Reshaping a nanobody against a bacterial ester cyclase

The target is an ester cyclase from a Candidatus Rokubacteria bacterium, and the binder is a nanobody, a single antibody domain. Every structure here is a computed model, and every verdict on binding comes from judging the modelled interface, with nothing measured.

Target sequence: MPESENKALVRRLLEELRDGWHPATIEKYFAPDYQRHLTATSTPLTRDEQRQRAIRLRVAFPDAQATLEDIFAEGDRVAYRLTIRGTHTGEFLGVPAAGRRVAVSFIAIVRIVDGKLVEEWGGLDQPDLIRQMRGSPSAS

Starting nanobody: EVQLQASGGGLVQAGGSLRLSCAASRSLSSLVYMGWYRQAPGKQRELVASIWRSGSLLYPDSVKGRFAISRDNAENTVYLQMNSLKPEDTAVYYCNTLLDDGESFWGQGTQVTVSS

Folding the sequences together gives this model.
């Protein structure tokens, strides 16, 4: 079934990204016209801009690892939820590193056409990440 | 691809010192970052020291003042000097590096055991 194949594709992509955002992995899984929507109104990121953004995150959290918590598919879309854990080791989002451990939610929807990601929405819970990087208590 | 070889672990009495080495298969100038991490059984891996290509250093409070990271570009090696060791420092120690594109590599661990 296409939905089952699309989930398998996303699982393989997530596994390959653990080692880094290599150009070969990008070519294999992402369409050349891939767009990532960070907000409802901002200009979408290109494939290369998304790669560069992911690299900046890795550089700030060299030991980061993701656990796949949920994955669902309907039609040409896959929704997934990760918990990303790491140590804040480099400056990020204007916050100097203090070596604090973080665990942050990542939720995204991707649209898949002809075995490649063509669109993506969602991402990290940045307010929670910033609170954890600063050592602030979680808001209730 | 970068290969990292960590060494220098062993058994030491509390209050003693050890020096760990992490030899890289590539020039240190091509690496953005070198970090030392440790993991005790049943615990999460934790950062203990890092050095950036710029020379910026980071130590968590648990080891600050006791551990020192340094590098020798001629030897392609990063060192962790561990002083005033405590039983709580007992762990497998790993080194990690990044390339400019965020690609990450880990060495095999070296065991450090601190007896009371």

Residues are numbered sequentially along each chain, without an antibody numbering scheme.

The starting design meets the target with its three CDR loops and part of its framework. Tyr33 in CDR1 rests on the target's Pro62 and Thr89. In CDR2, Trp52 covers the target's Val59, Thr89 and Gly90, while Leu58 lies against Thr89 and Ala98. In CDR3, Leu98 sits on the target's Arg58, Val59 and Pro62, Asp101 forms a salt bridge with its Arg51, and Glu103 hydrogen-bonds to its His22. From the framework, Tyr37 and Trp106 flank the target's Asp63, and Leu47 touches its Thr87.

Each round makes one or more swaps in the current lead, the best design so far, and is compared with it.

Round 1. What happens with phenylalanine in place of the binder's Tyr33?

Result: Predicted affinity is essentially unchanged. Phenylalanine lies against the target's Pro62 and Thr89 just as tyrosine does, which suggests that the ring makes the contact and the hydroxyl adds little. The starting design remains the current lead.

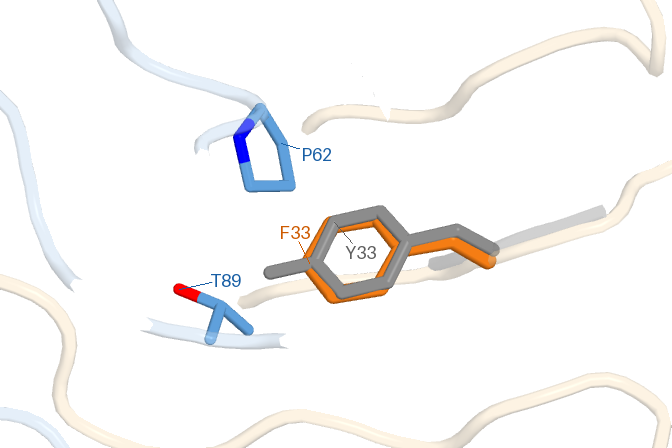
Phenylalanine (orange) in place of Tyr33 (gray), with the target's Pro62 and Thr89 in blue. Here and below, any dashes link polar atoms that lie close in one sampled model; the text goes by what most predictions agree on, which may be fewer bonds.

Round 2. How does asparagine fare in place of Ser104 in CDR3?

Result: Predicted affinity is lower. Serine only grazes the target's Asp19, Arg58 and Pro62, whereas asparagine donates a hydrogen bond to the Pro62 backbone. That looks like a gain, so the contacts do not explain the decline. Serine stays.

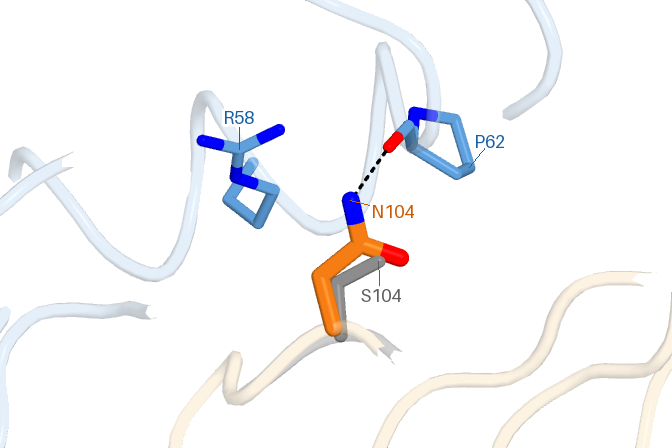
Asparagine in place of Ser104, beside the target's Arg58 and Pro62.

Round 3. What comes of threonine in place of Ser50 and phenylalanine in place of Leu58, both in CDR2?

Result: The pair has much lower predicted affinity, and the complex can no longer be modelled with confidence. In the current lead, Ser50 skims the target's Thr89, and Leu58 fits against Thr89 and Ala98. Both replacements are bulkier and may crowd this patch, but neither can be blamed individually. Both are dropped.

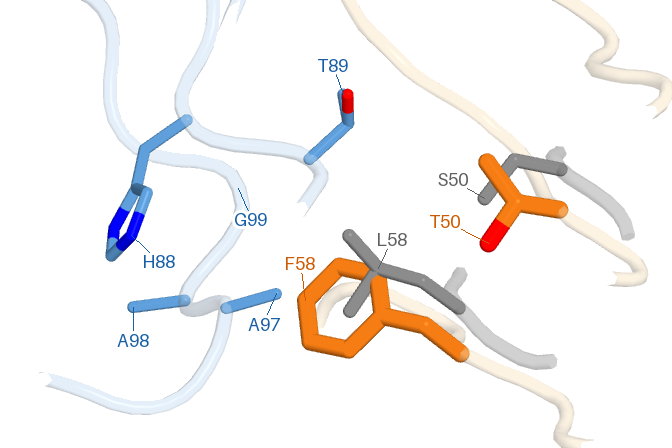
Threonine in place of Ser50 and phenylalanine in place of Leu58, near the target's His88, Thr89, Ala97, Ala98 and Gly99.

Round 4. What about isoleucine in place of the binder's Tyr33?

Result: Predicted affinity is far lower, with no dependable binding pose. Isoleucine is hydrophobic, but its short, branched shape probably cannot span the target's Pro62 and Thr89 as the flat ring of tyrosine or phenylalanine does. Aromatic faces commonly stack well on proline. Tyrosine is kept.

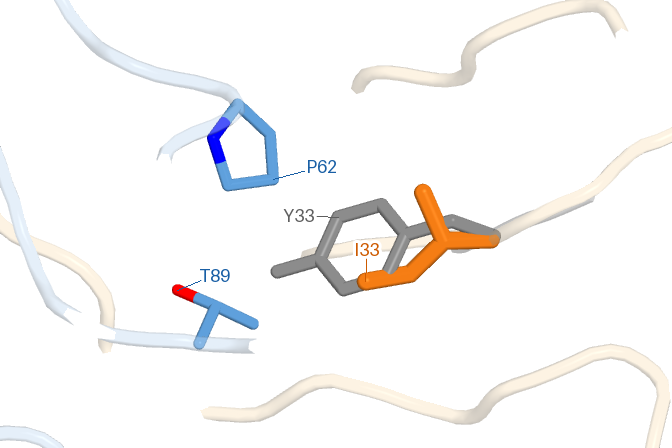
Isoleucine in place of Tyr33, with the target's Pro62 and Thr89.

Round 5. What does glutamine do in place of Leu98 in CDR3?

Result: This swap leaves predicted affinity much lower and the nanobody's placement uncertain. Leucine nestles against the target's Arg58, Val59 and Pro62, a largely nonpolar surface if the arginine's carbon chain is included. An amide there would likely give up water without finding good partners in return. Leucine stays.

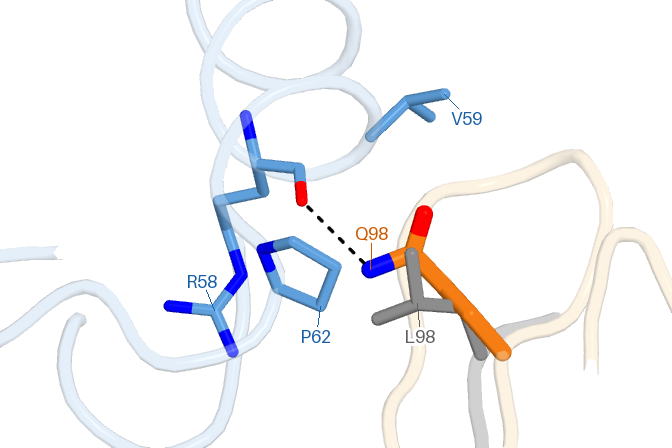
Glutamine in place of Leu98, facing the target's Arg58, Val59 and Pro62.

Round 6. How does the design respond to glutamine in place of Asn96 in CDR3?

Result: Predicted affinity is much higher. Asparagine hardly reaches the target's Pro62, while glutamine both rests against it and hydrogen-bonds to its backbone. The two side chains end in the same amide, so the extra methylene seems to supply the reach needed to meet the proline's carbonyl oxygen. The Gln96 design becomes the current lead.

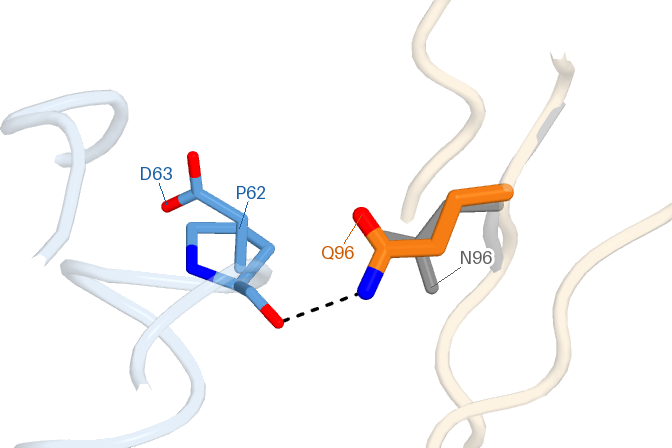
Glutamine in place of Asn96, next to the target's Pro62 and Asp63.

Round 7. What follows from asparagine in place of Gly102 in CDR3?

Result: There is a large drop in predicted affinity. Glycine lightly brushes the target's Asp19, Ile55, Arg58 and Val59. Asparagine presses on Ile55 and Arg58, and elsewhere the binder's Trp52 loses touch with the target's Gly90. A side chain here may wedge the loop against the target's helix and shift the nanobody, or the loop may need glycine's flexibility. Glycine is retained.

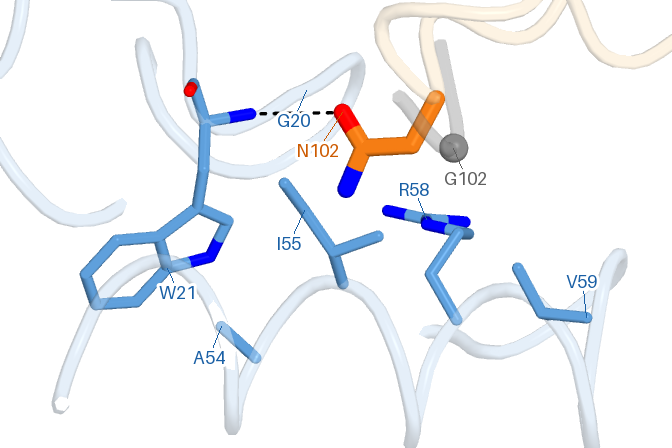
Asparagine in place of Gly102, among the target's Gly20, Trp21, Ala54, Ile55, Arg58 and Val59.

Round 8. What is the effect of tyrosine in place of Ser50 with glutamine in place of Leu58 in the binder?

Result: Predicted affinity comes out far lower, and no reliable pose emerges. In the current lead, Leu58 lies across the target's Thr89, Ala97, Ala98 and Gly99, with Ser50 at the edge of Thr89. Glutamine makes the leucine's position polar, and tyrosine needs much more room than serine. Either could be responsible, and neither is carried forward.

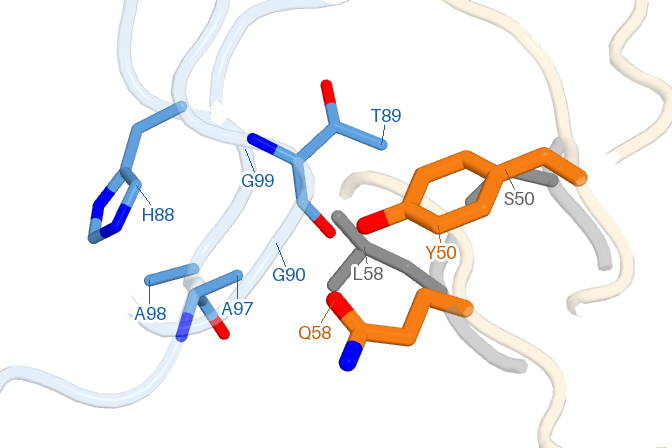
Tyrosine in place of Ser50 and glutamine in place of Leu58, laid onto the earlier design's pose beside the target's His88 to Gly90 and Ala97 to Gly99.

Round 9. How does arginine behave in place of the binder's Ser104?

Result: Predicted affinity is higher. By now the serine has a backbone-to-backbone hydrogen bond with the target's Asp19. Arginine keeps it, forms a salt bridge with Asp19, lies against Asp19 and Arg58, and hydrogen-bonds to the backbone of Arg18, Pro62 and Ala64. The backbone of the binder's Gly102 also gains a bond to the target's Arg58.

Arginine's flat guanidinium group can donate hydrogen bonds in several directions, which appears to suit this cluster of oxygens well enough to offset the nearby positive charge of Arg58. Arg104 joins Gln96 in the current lead.

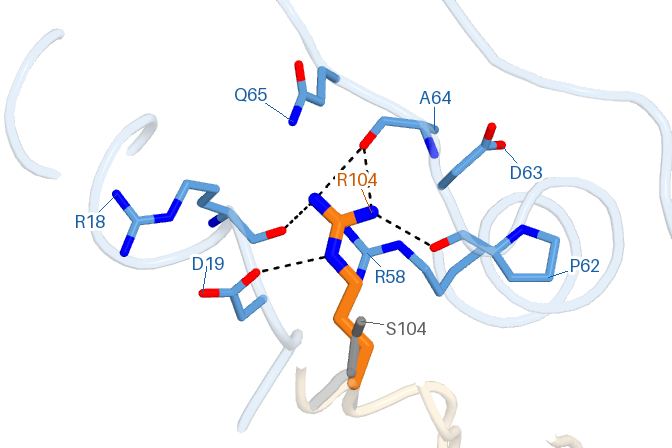
Arginine in place of Ser104, with the target's Arg18, Asp19, Arg58 and Pro62 to Gln65.

Round 10. What happens with tryptophan in place of Tyr33 and asparagine in place of Ser50 in the binder?

Result: Together they give much lower predicted affinity, and the model settles on no trustworthy arrangement. Tyr33 covers the target's Pro62 and Thr89, and Ser50 just reaches the same threonine. Enlarging both may overfill the space, though this round cannot separate their effects. The current lead stands.

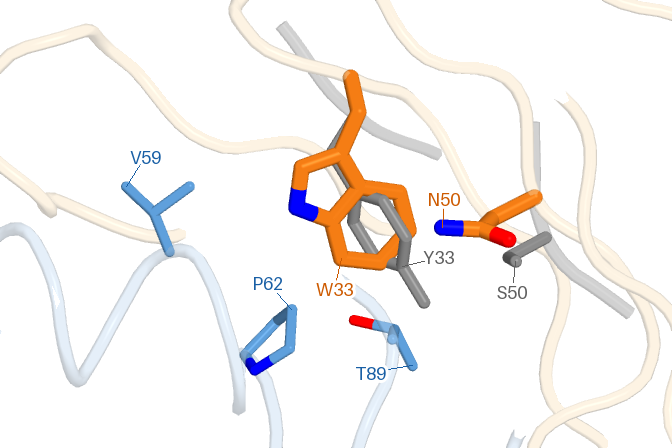
Tryptophan in place of Tyr33 and asparagine in place of Ser50, near the target's Val59, Pro62 and Thr89.

Round 11. What comes of glutamine in place of Asp101 and phenylalanine in place of Glu103, both in CDR3?

Result: The combination has higher predicted affinity. Asp101, despite its salt bridge at the start, scarcely touches the target's Arg51 and Ile55 in the current lead. The longer glutamine hydrogen-bonds to Arg51 and leans on Ile55. Phenylalanine gives up the glutamate's hydrogen bond to the target's His22 but lies against both His22 and Gly20. The binder's Gly102 loses its backbone bond to the target's Arg58.

Closer packing may account for the gain, as may removing negative charge near the target's Asp19. The credit belongs to the pair, and both swaps enter the current lead.

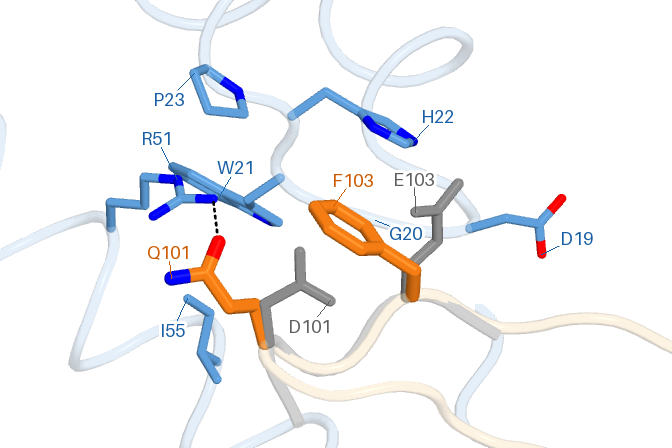
Glutamine in place of Asp101 and phenylalanine in place of Glu103, with the target's Asp19 to Pro23, Arg51 and Ile55.

Round 12. What about tyrosine in place of the binder's Gln101?

Result: Predicted affinity is far lower. Tyrosine still rests on the target's Ile55 but lacks glutamine's hydrogen bond to Arg51. The binder's Phe103 picks up a contact with the target's Trp21, which does not make up the difference. The position seems to favor a flexible polar side chain that can meet Arg51 over a bulky ring. Glutamine stays.

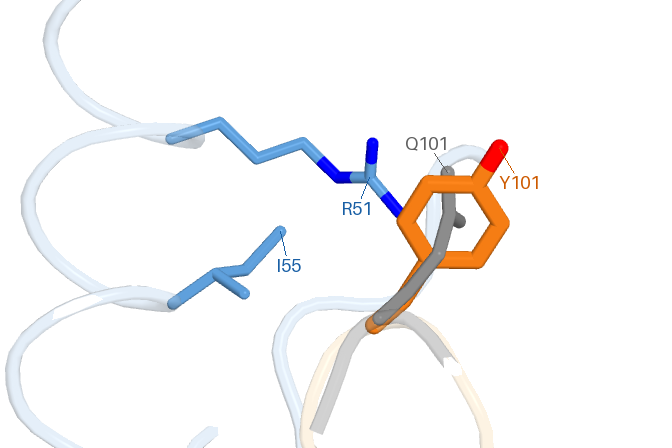
Tyrosine in place of Gln101, beside the target's Arg51 and Ile55.

Round 13. How does lysine fare in place of the binder's Arg104?

Result: With lysine, predicted affinity is much lower. It still bonds to the backbone of the target's Pro62 and Ala64, but loses the bond to Arg18 and all of arginine's interactions with Asp19, while its charge remains close to Arg58. The binder's Gly102 regains its bond to the target's Arg58, yet Trp52 comes away from Pro62 and Leu98 from Arg58. Lysine apparently bears the repulsion without the full network that compensates for it. Arginine is kept.

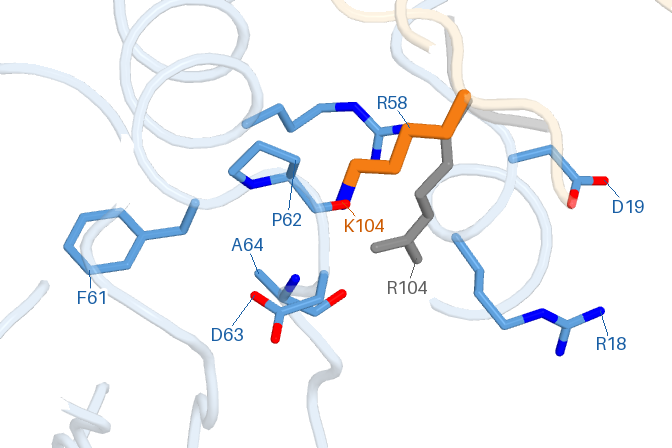
Lysine in place of Arg104, with the target's Arg18, Asp19, Arg58 and Phe61 to Ala64.

Round 14. What does serine do in place of the binder's Arg104?

Result: Going back to serine makes predicted affinity lower. Serine still touches the target's Asp19 and keeps the backbone-to-backbone bond, but the salt bridge and the bonds to Arg18, Pro62 and Ala64 disappear. The loss is milder than with lysine, perhaps because serine holds on to Asp19 and puts no positive charge beside Arg58. Arg104 remains.

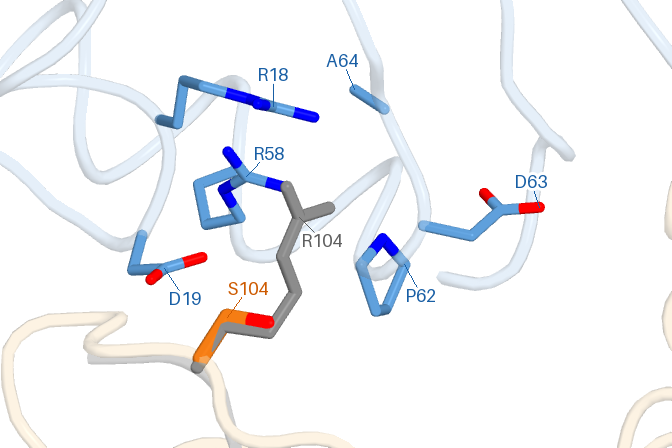
Serine in place of Arg104, with the target's Arg18, Asp19, Arg58 and Pro62 to Ala64.

Round 15. What follows from asparagine alone in place of the binder's Ser50?

Result: Predicted affinity is lower. Like serine, asparagine makes only glancing contact with the target's Thr89, but the binder's Tyr33 and Leu58 both lose their packing against that threonine. A larger residue here seems to disturb its neighbors. The decline is smaller than in round 10, hinting that Trp33 added to that loss, although the current lead has changed in between. Serine stays.

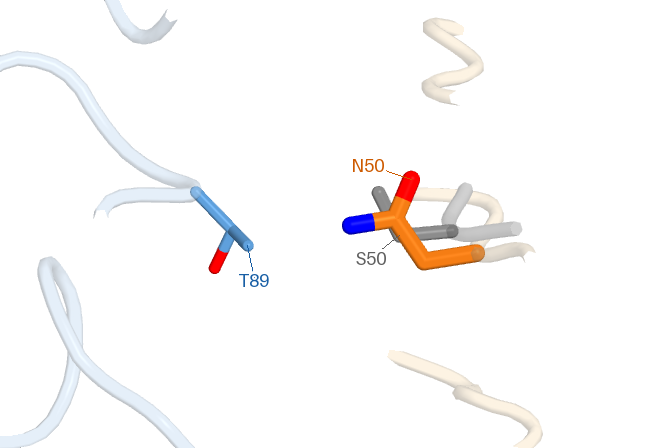
Asparagine in place of Ser50, near the target's Thr89.

The best design overall is the one from round 11. It carries Gln96, Gln101, Phe103 and Arg104, all in CDR3. Its predicted affinity is much higher than the starting design's, and its interface is modelled with confidence.

Final nanobody: EVQLQASGGGLVQAGGSLRLSCAASRSLSSLVYMGWYRQAPGKQRELVASIWRSGSLLYPDSVKGRFAISRDNAENTVYLQMNSLKPEDTAVYYCQTLLDQGFRFWGQGTQVTVSS

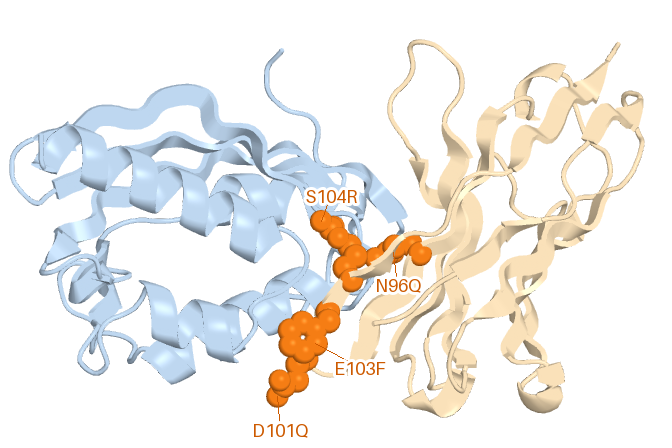
The whole final complex, with the target in pale blue, the binder in pale orange and the side chains that differ from the start as orange spheres.

What does this target want from a binder? The predictions favor close packing over its Pro62 and Thr89, with tyrosine or phenylalanine at binder position 33, leucine at 98 and a small serine at 50. Trp52 and Leu58 complete this patch, though Trp52 is never varied and Leu58 only in paired swaps. Untested framework contacts border it: Tyr37 and Trp106 on the target's Asp63, Leu47 on its Thr87, and Gln44 bonded to its Arg101.

In CDR3, the models favor side chains that reach polar partners: glutamine at 96 for the target's Pro62 backbone, and arginine at 104 for its Asp19 and the nearby carbonyls. They also favor Gln101, facing the target's Arg51 and Ile55, together with Phe103 over its Gly20 and His22, and glycine between them.

The predictions argue against extra bulk at binder positions 50 and 102, isoleucine at 33, a polar amide at 98, tyrosine at 101, and asparagine or lysine at 104, where neither a new hydrogen bond nor a positive charge appears to be enough by itself.